Student: The target is a DUF3592 domain-containing protein from Flavobacterium: MTRTEKILGTLFCLTMVFFIYLSNRDESKNNEMINKSKFTTIAKVYEIKSGKTYTYARFYFFFNQEKYYSGDYVSNDMRKTINRYYRVDLSSVDPKYSKIHLDQEVTDSIEIVKAGFKYK

The starting nanobody is: QVQLVESGGGLVQAGASLRLSCAASGSISNIRGSISGWYRQAPGKQRELVAAIRTGSDKTNYADSVKGRFTISRDRAKNMVYLQMNSLKPEDTAVYYCNFVYRVPPDVEESWGQGTQVTVSS

Tutor: Every structure and effect we discuss is predicted, and none comes from a binding measurement.

Student: Numbering each chain sequentially, what does Ile31 to Tyr do in the nanobody's CDR1?

Tutor: It is expected to leave affinity about the same. Ile31 only grazes Ser23 and Asp26 on a target helix, and the tyrosine just brushes Asp26. The binder shifts, bringing its Arg76 against target Ser23, but the larger ring finds no real foothold. The starting design remains the current lead.

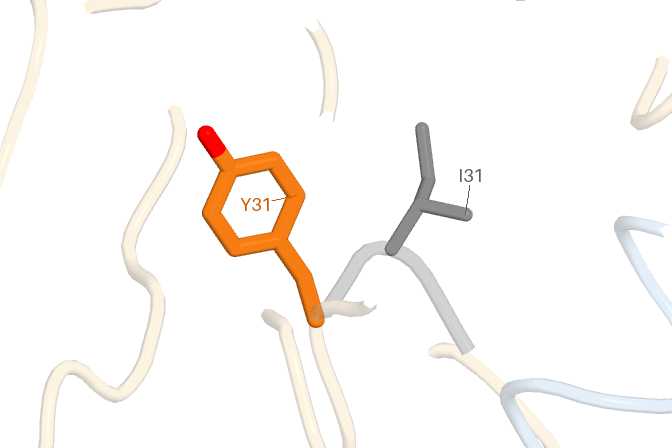
Ile31 to Tyr, with the old binder overlaid on the new pose, the old side chain gray and the new orange; target residues, blue in close-ups, are too distant to appear here. Throughout, dashed lines are the polar contacts of just the one model drawn; the text follows the consensus of the predictions, so the two can differ.

Student: What about Thr55 to Leu in CDR2?

Tutor: Predicted affinity hardly changes. The pose moves, but neither residue keeps a steady contact with the target, so the added hydrophobic surface seems to go unused. The mutation is not kept.

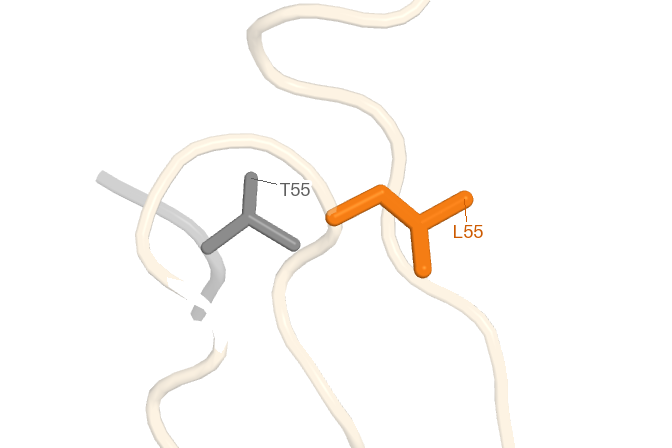
Thr55 to Leu, with no target residue near enough to draw.

Student: And Pro105 to Ala in CDR3?

Tutor: That is predicted to destabilize the complex, so proline stays. It lightly touches target Tyr56, Ser70 and Gly71, and alanine loses even that. Proline also restricts the backbone, so it may help hold the loop in shape.

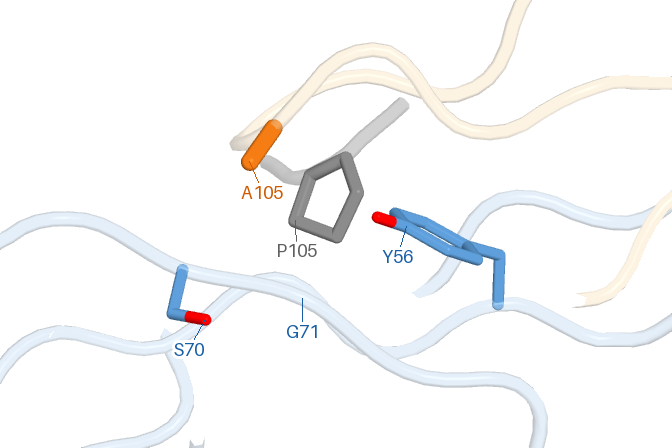
Pro105 to Ala, beside target Tyr56, Ser70 and Gly71.

Student: How does a CDR3 mutant with Val101 to Leu, Asp107 to Glu and Val108 to Thr fare?

Tutor: It is expected to reduce affinity sharply and is discarded. In the current lead, both valines rest against target Tyr54 and Tyr73, while Asp107 forms a salt bridge with target Arg58. Longer side chains and a new hydroxyl may fit these strands poorly, but the mutant cannot be placed reliably, and no single mutation can be blamed.

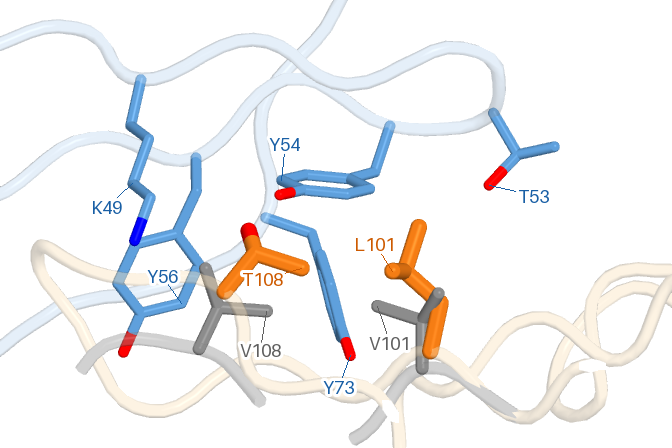
Val108 to Thr and Val101 to Leu, overlaid on the earlier pose near target Lys49, Tyr54, Tyr56 and Tyr73.

Student: Suppose CDR1 takes Ile31 to Tyr, Arg32 to Leu and Ile35 to Tyr.

Tutor: Together they are predicted to destabilize the complex greatly, leaving no dependable binding arrangement. In the current lead, which stands, Arg32 skims target Glu27 and Ile35 lies against target Thr53. Tyr31 alone is tolerated, so suspicion falls on the lost charge at 32, the bulk at 35, or the combination.

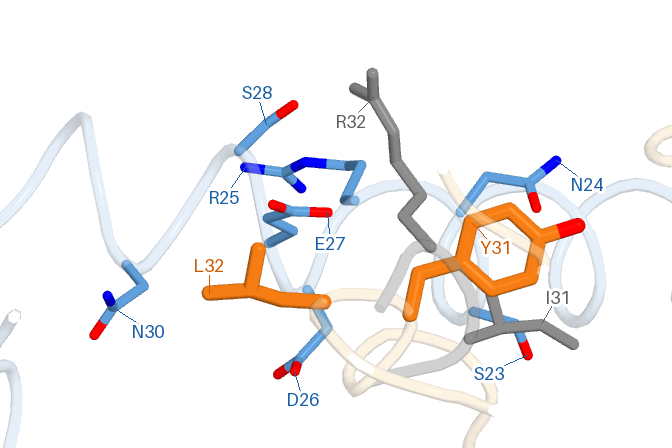
Arg32 to Leu and Ile31 to Tyr, overlaid on the earlier pose near target Ser23, Asp26 and Glu27.

Student: What comes of Val101 to Ile, Arg103 to Met and Asp107 to Phe in CDR3?

Tutor: Affinity is expected to fall steeply, and none is kept. Hydrophobic side chains cannot replace the salt bridges from Arg103 to target Asp72 and from Asp107 to target Arg58. That is a plausible cause, though the mutant has no trustworthy pose to inspect.

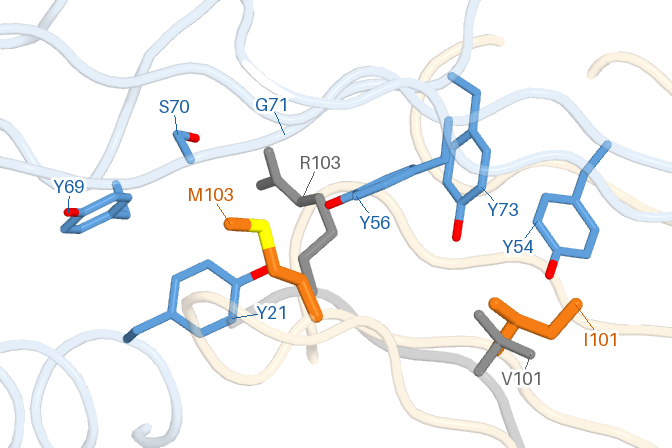
Arg103 to Met and Val101 to Ile, with target Tyr54, Tyr56, Gly71 and Tyr73.

Student: And Asn30 to Lys in CDR1?

Tutor: The complex is predicted to be about as stable as before. Neither side chain engages the target consistently, so the new charge apparently has no partner. Asn30 stays.

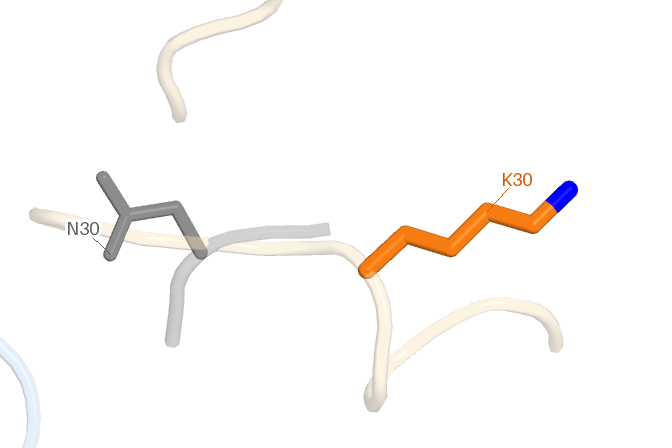
Asn30 to Lys, with the old binder overlaid on the new pose and no target residue close enough to show.

Student: What does Arg103 to Gln do in CDR3?

Tutor: It is expected to enhance affinity, and this mutant becomes the current lead. Arginine pairs with target Asp72 and hydrogen-bonds to the backbone of target Gly71. Glutamine instead hydrogen-bonds to the target's Tyr56 and Asp72, while still nestling against Tyr56 and Tyr73. Binder Pro105 also settles onto target Ser70. A shorter, neutral amide may suit this tyrosine-lined spot well enough to outweigh a salt bridge.

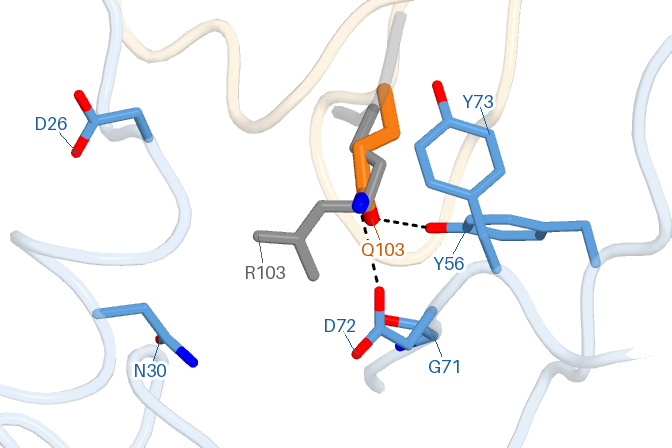
Arg103 to Gln, among target Tyr56, Gly71, Asp72 and Tyr73.

Student: On that background, what about Ile31 to Tyr and Thr55 to Leu, plus Glu109 to Lys in CDR3?

Tutor: This set is predicted to stabilize the complex greatly, and all three join the current lead. The pose shifts. Where Ile31 only brushes target Ser23, Tyr31 lies against the target's Phe19, Leu22 and Ser23, with backbone hydrogen bonds to Ser23 and Asp26. Position 55, previously unengaged, now meets target Phe19 and Ile20. Binder Val2 and Ala24 also gather on Phe19, and binder Arg32 reaches Asp26.

Covering this hydrophobic helix face probably repays the loss of hydrogen bonds from binder Gly33 to target Tyr73 and from binder Gln103 to target Asp72. Position 109 makes no lasting contact before or after. Tyr31 and Leu55 are each neutral in the starting design, so context seems to matter, and none of the three earns sole credit.

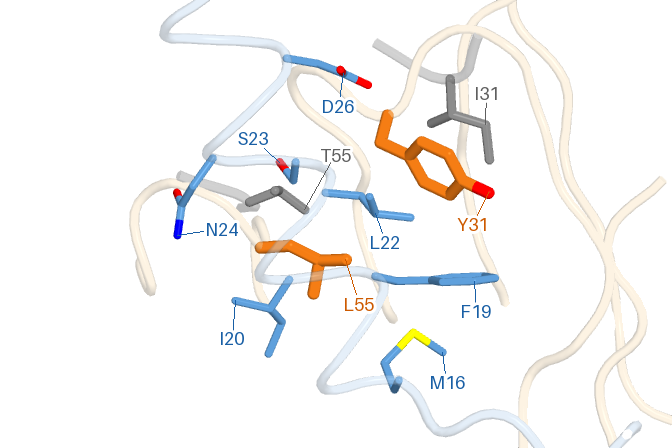
Ile31 to Tyr and Thr55 to Leu, with target Phe19, Ile20, Leu22, Ser23 and Asp26.

Student: How about Ser36 to Gln, Ala52 to Ser and Asp107 to Ala, one in each CDR?

Tutor: They are expected to reduce affinity severely and are dropped. No credible pose emerges. In the current lead, Ser36 and Ala52 make only glancing contact with target Met16 and Thr53, respectively. Losing the salt bridge from Asp107 to target Arg58 is the obvious suspect, but this mutant does not isolate it.

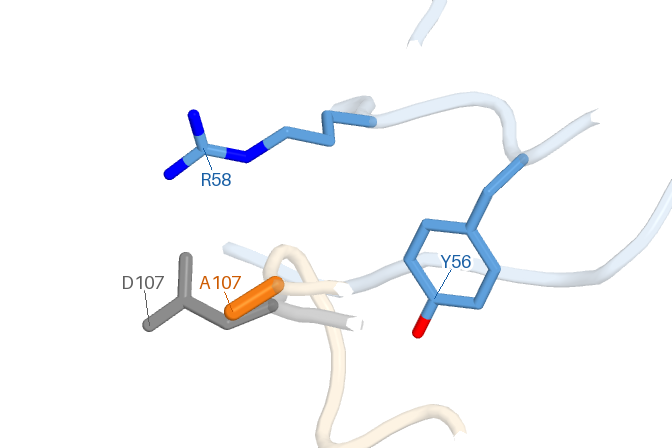
Asp107 to Ala, overlaid on the earlier pose beside target Tyr56 and Arg58.

Student: What happens with Asn30 to Arg in CDR1?

Tutor: The prediction is a destabilized complex, so Asn30 is retained. Asparagine grazes target Asp26, whereas arginine finds no steady partner. The binder moves and gains hydrogen bonds to target Thr53, Asp72 and Tyr73, but its Val2, Ala24 and Tyr31 all leave target Phe19. That looks like a poor trade, although the contacts do not explain why arginine prompts it.

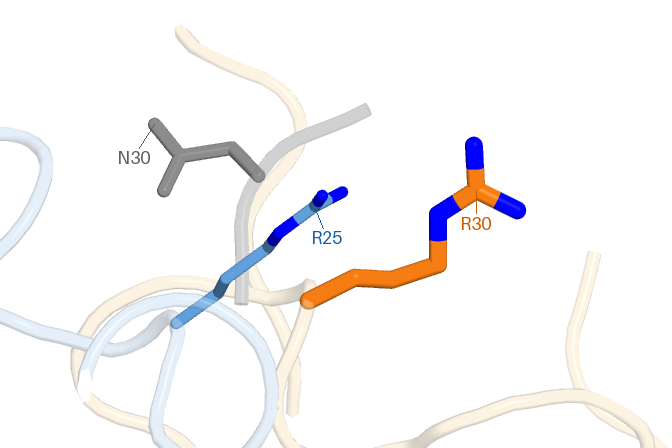
Asn30 to Arg, with the old binder overlaid on the new pose, near target Arg25.

Student: And Tyr31 to Ser, next door?

Tutor: A large reduction in affinity is expected. Serine keeps none of the tyrosine's helix contacts. As the binder shifts, its Val2 and Ala24 lose target Phe19, and new hydrogen bonds to target Asn30 and Asp72 do not compensate. This single mutation shows that Tyr31 matters in the current lead, probably because its ring anchors the hydrophobic cluster, and it stays.

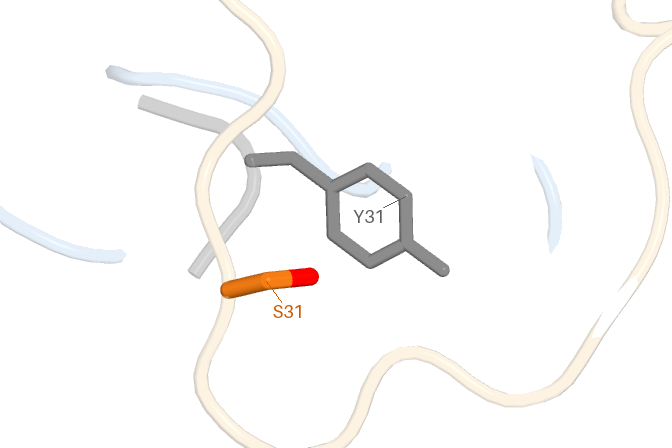
Tyr31 to Ser, with the old binder overlaid on the new pose and no target residue within drawing range.

Student: What about Gly33 to Glu in the same loop?

Tutor: It is predicted to destabilize the complex and is not adopted. Glycine lightly touches target Ser23 and Tyr73. Glutamate gains a hydrogen bond to target Ser28, but the pose changes, and binder Val2, Ala24 and Tyr31 again come off target Phe19. Glycine's small size or flexibility may be what lets the loop sit there.

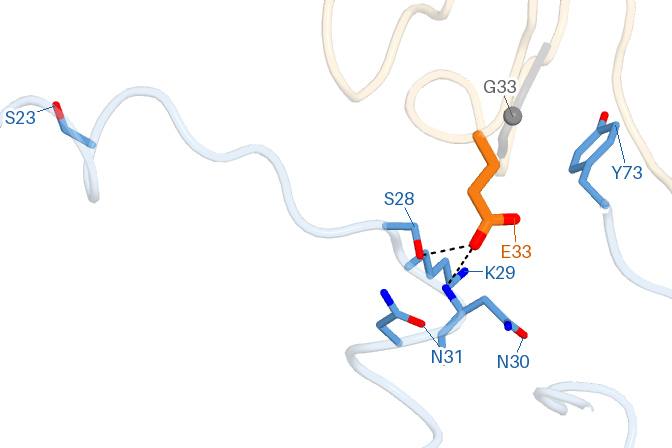
Gly33 to Glu, with target Ser23, Ser28 and Tyr73.

Student: Take Gly26 to His in CDR1, with Arg54 to Gly and Gly56 to Ile in CDR2.

Tutor: That combination is expected to reduce affinity greatly, so the current lead holds. It removes the arginine that leans on target Tyr73 and adds bulk where Gly26 skims target Phe19 and Gly56 skims target Ser23 and Asn24. Lost packing, crowding or altered loop shape could each contribute, since the mutant's placement is too uncertain to tell.

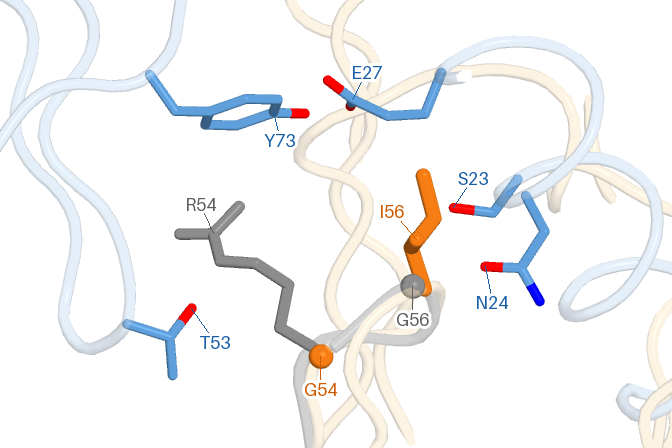
Gly56 to Ile and Arg54 to Gly, overlaid on the earlier pose near target Ser23, Asn24 and Tyr73.

Student: What does Asp107 to Gly do alone in CDR3?

Tutor: It is predicted to destabilize the complex severely, with no convincing pose left, so Asp107 stays. Glycine removes the salt bridge to target Arg58 and may loosen the loop. Every mutant that replaces Asp107 fares badly, even the one with glutamate, though only this one changes nothing else.

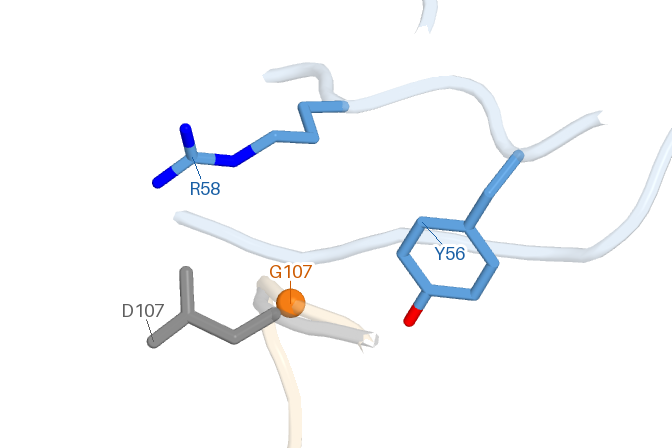
Asp107 to Gly, overlaid on the earlier pose beside target Tyr56 and Arg58.

Student: Which design comes out best overall?

Tutor: The one carrying Ile31 to Tyr, Thr55 to Leu, Arg103 to Gln and Glu109 to Lys, with far higher predicted affinity than the start: QVQLVESGGGLVQAGASLRLSCAASGSISNYRGSISGWYRQAPGKQRELVAAIRLGSDKTNYADSVKGRFTISRDRAKNMVYLQMNSLKPEDTAVYYCNFVYQVPPDVKESWGQGTQVTVSS

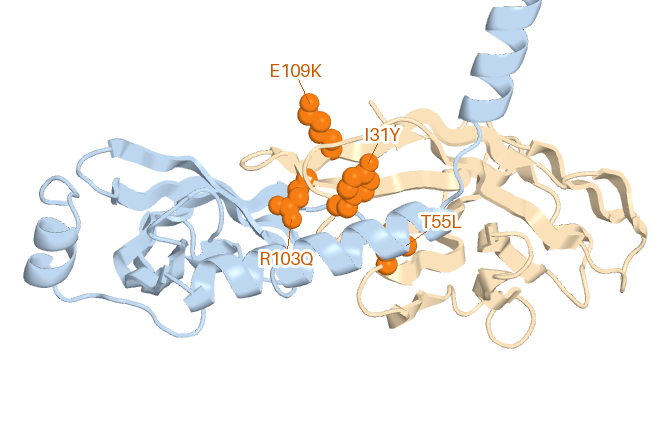
The whole final complex, with the target pale blue, the binder pale orange and side chains that differ from the start as orange spheres.

Student: So what does this target want from a binder?

Tutor: The predictions favor covering two surfaces. On the target helix around Phe19 and Ile20, they favor an aromatic ring at binder position 31, accompanied by hydrophobic Leu55, Val2 and Ala24. On the target strands, they favor aspartate at binder position 107 facing Arg58, and glutamine over arginine at 103 against Tyr56 and Tyr73. Binder Pro105 is worth preserving, and probably so are Val101 and Val108 against target Tyr54, though those valines change only in combinations.

They argue against removing the charge at binder position 107, shrinking Tyr31 to serine, or placing arginine at 30 or glutamate at 33. In these models, extra hydrogen bonds do not make up for giving up the packing around target Phe19.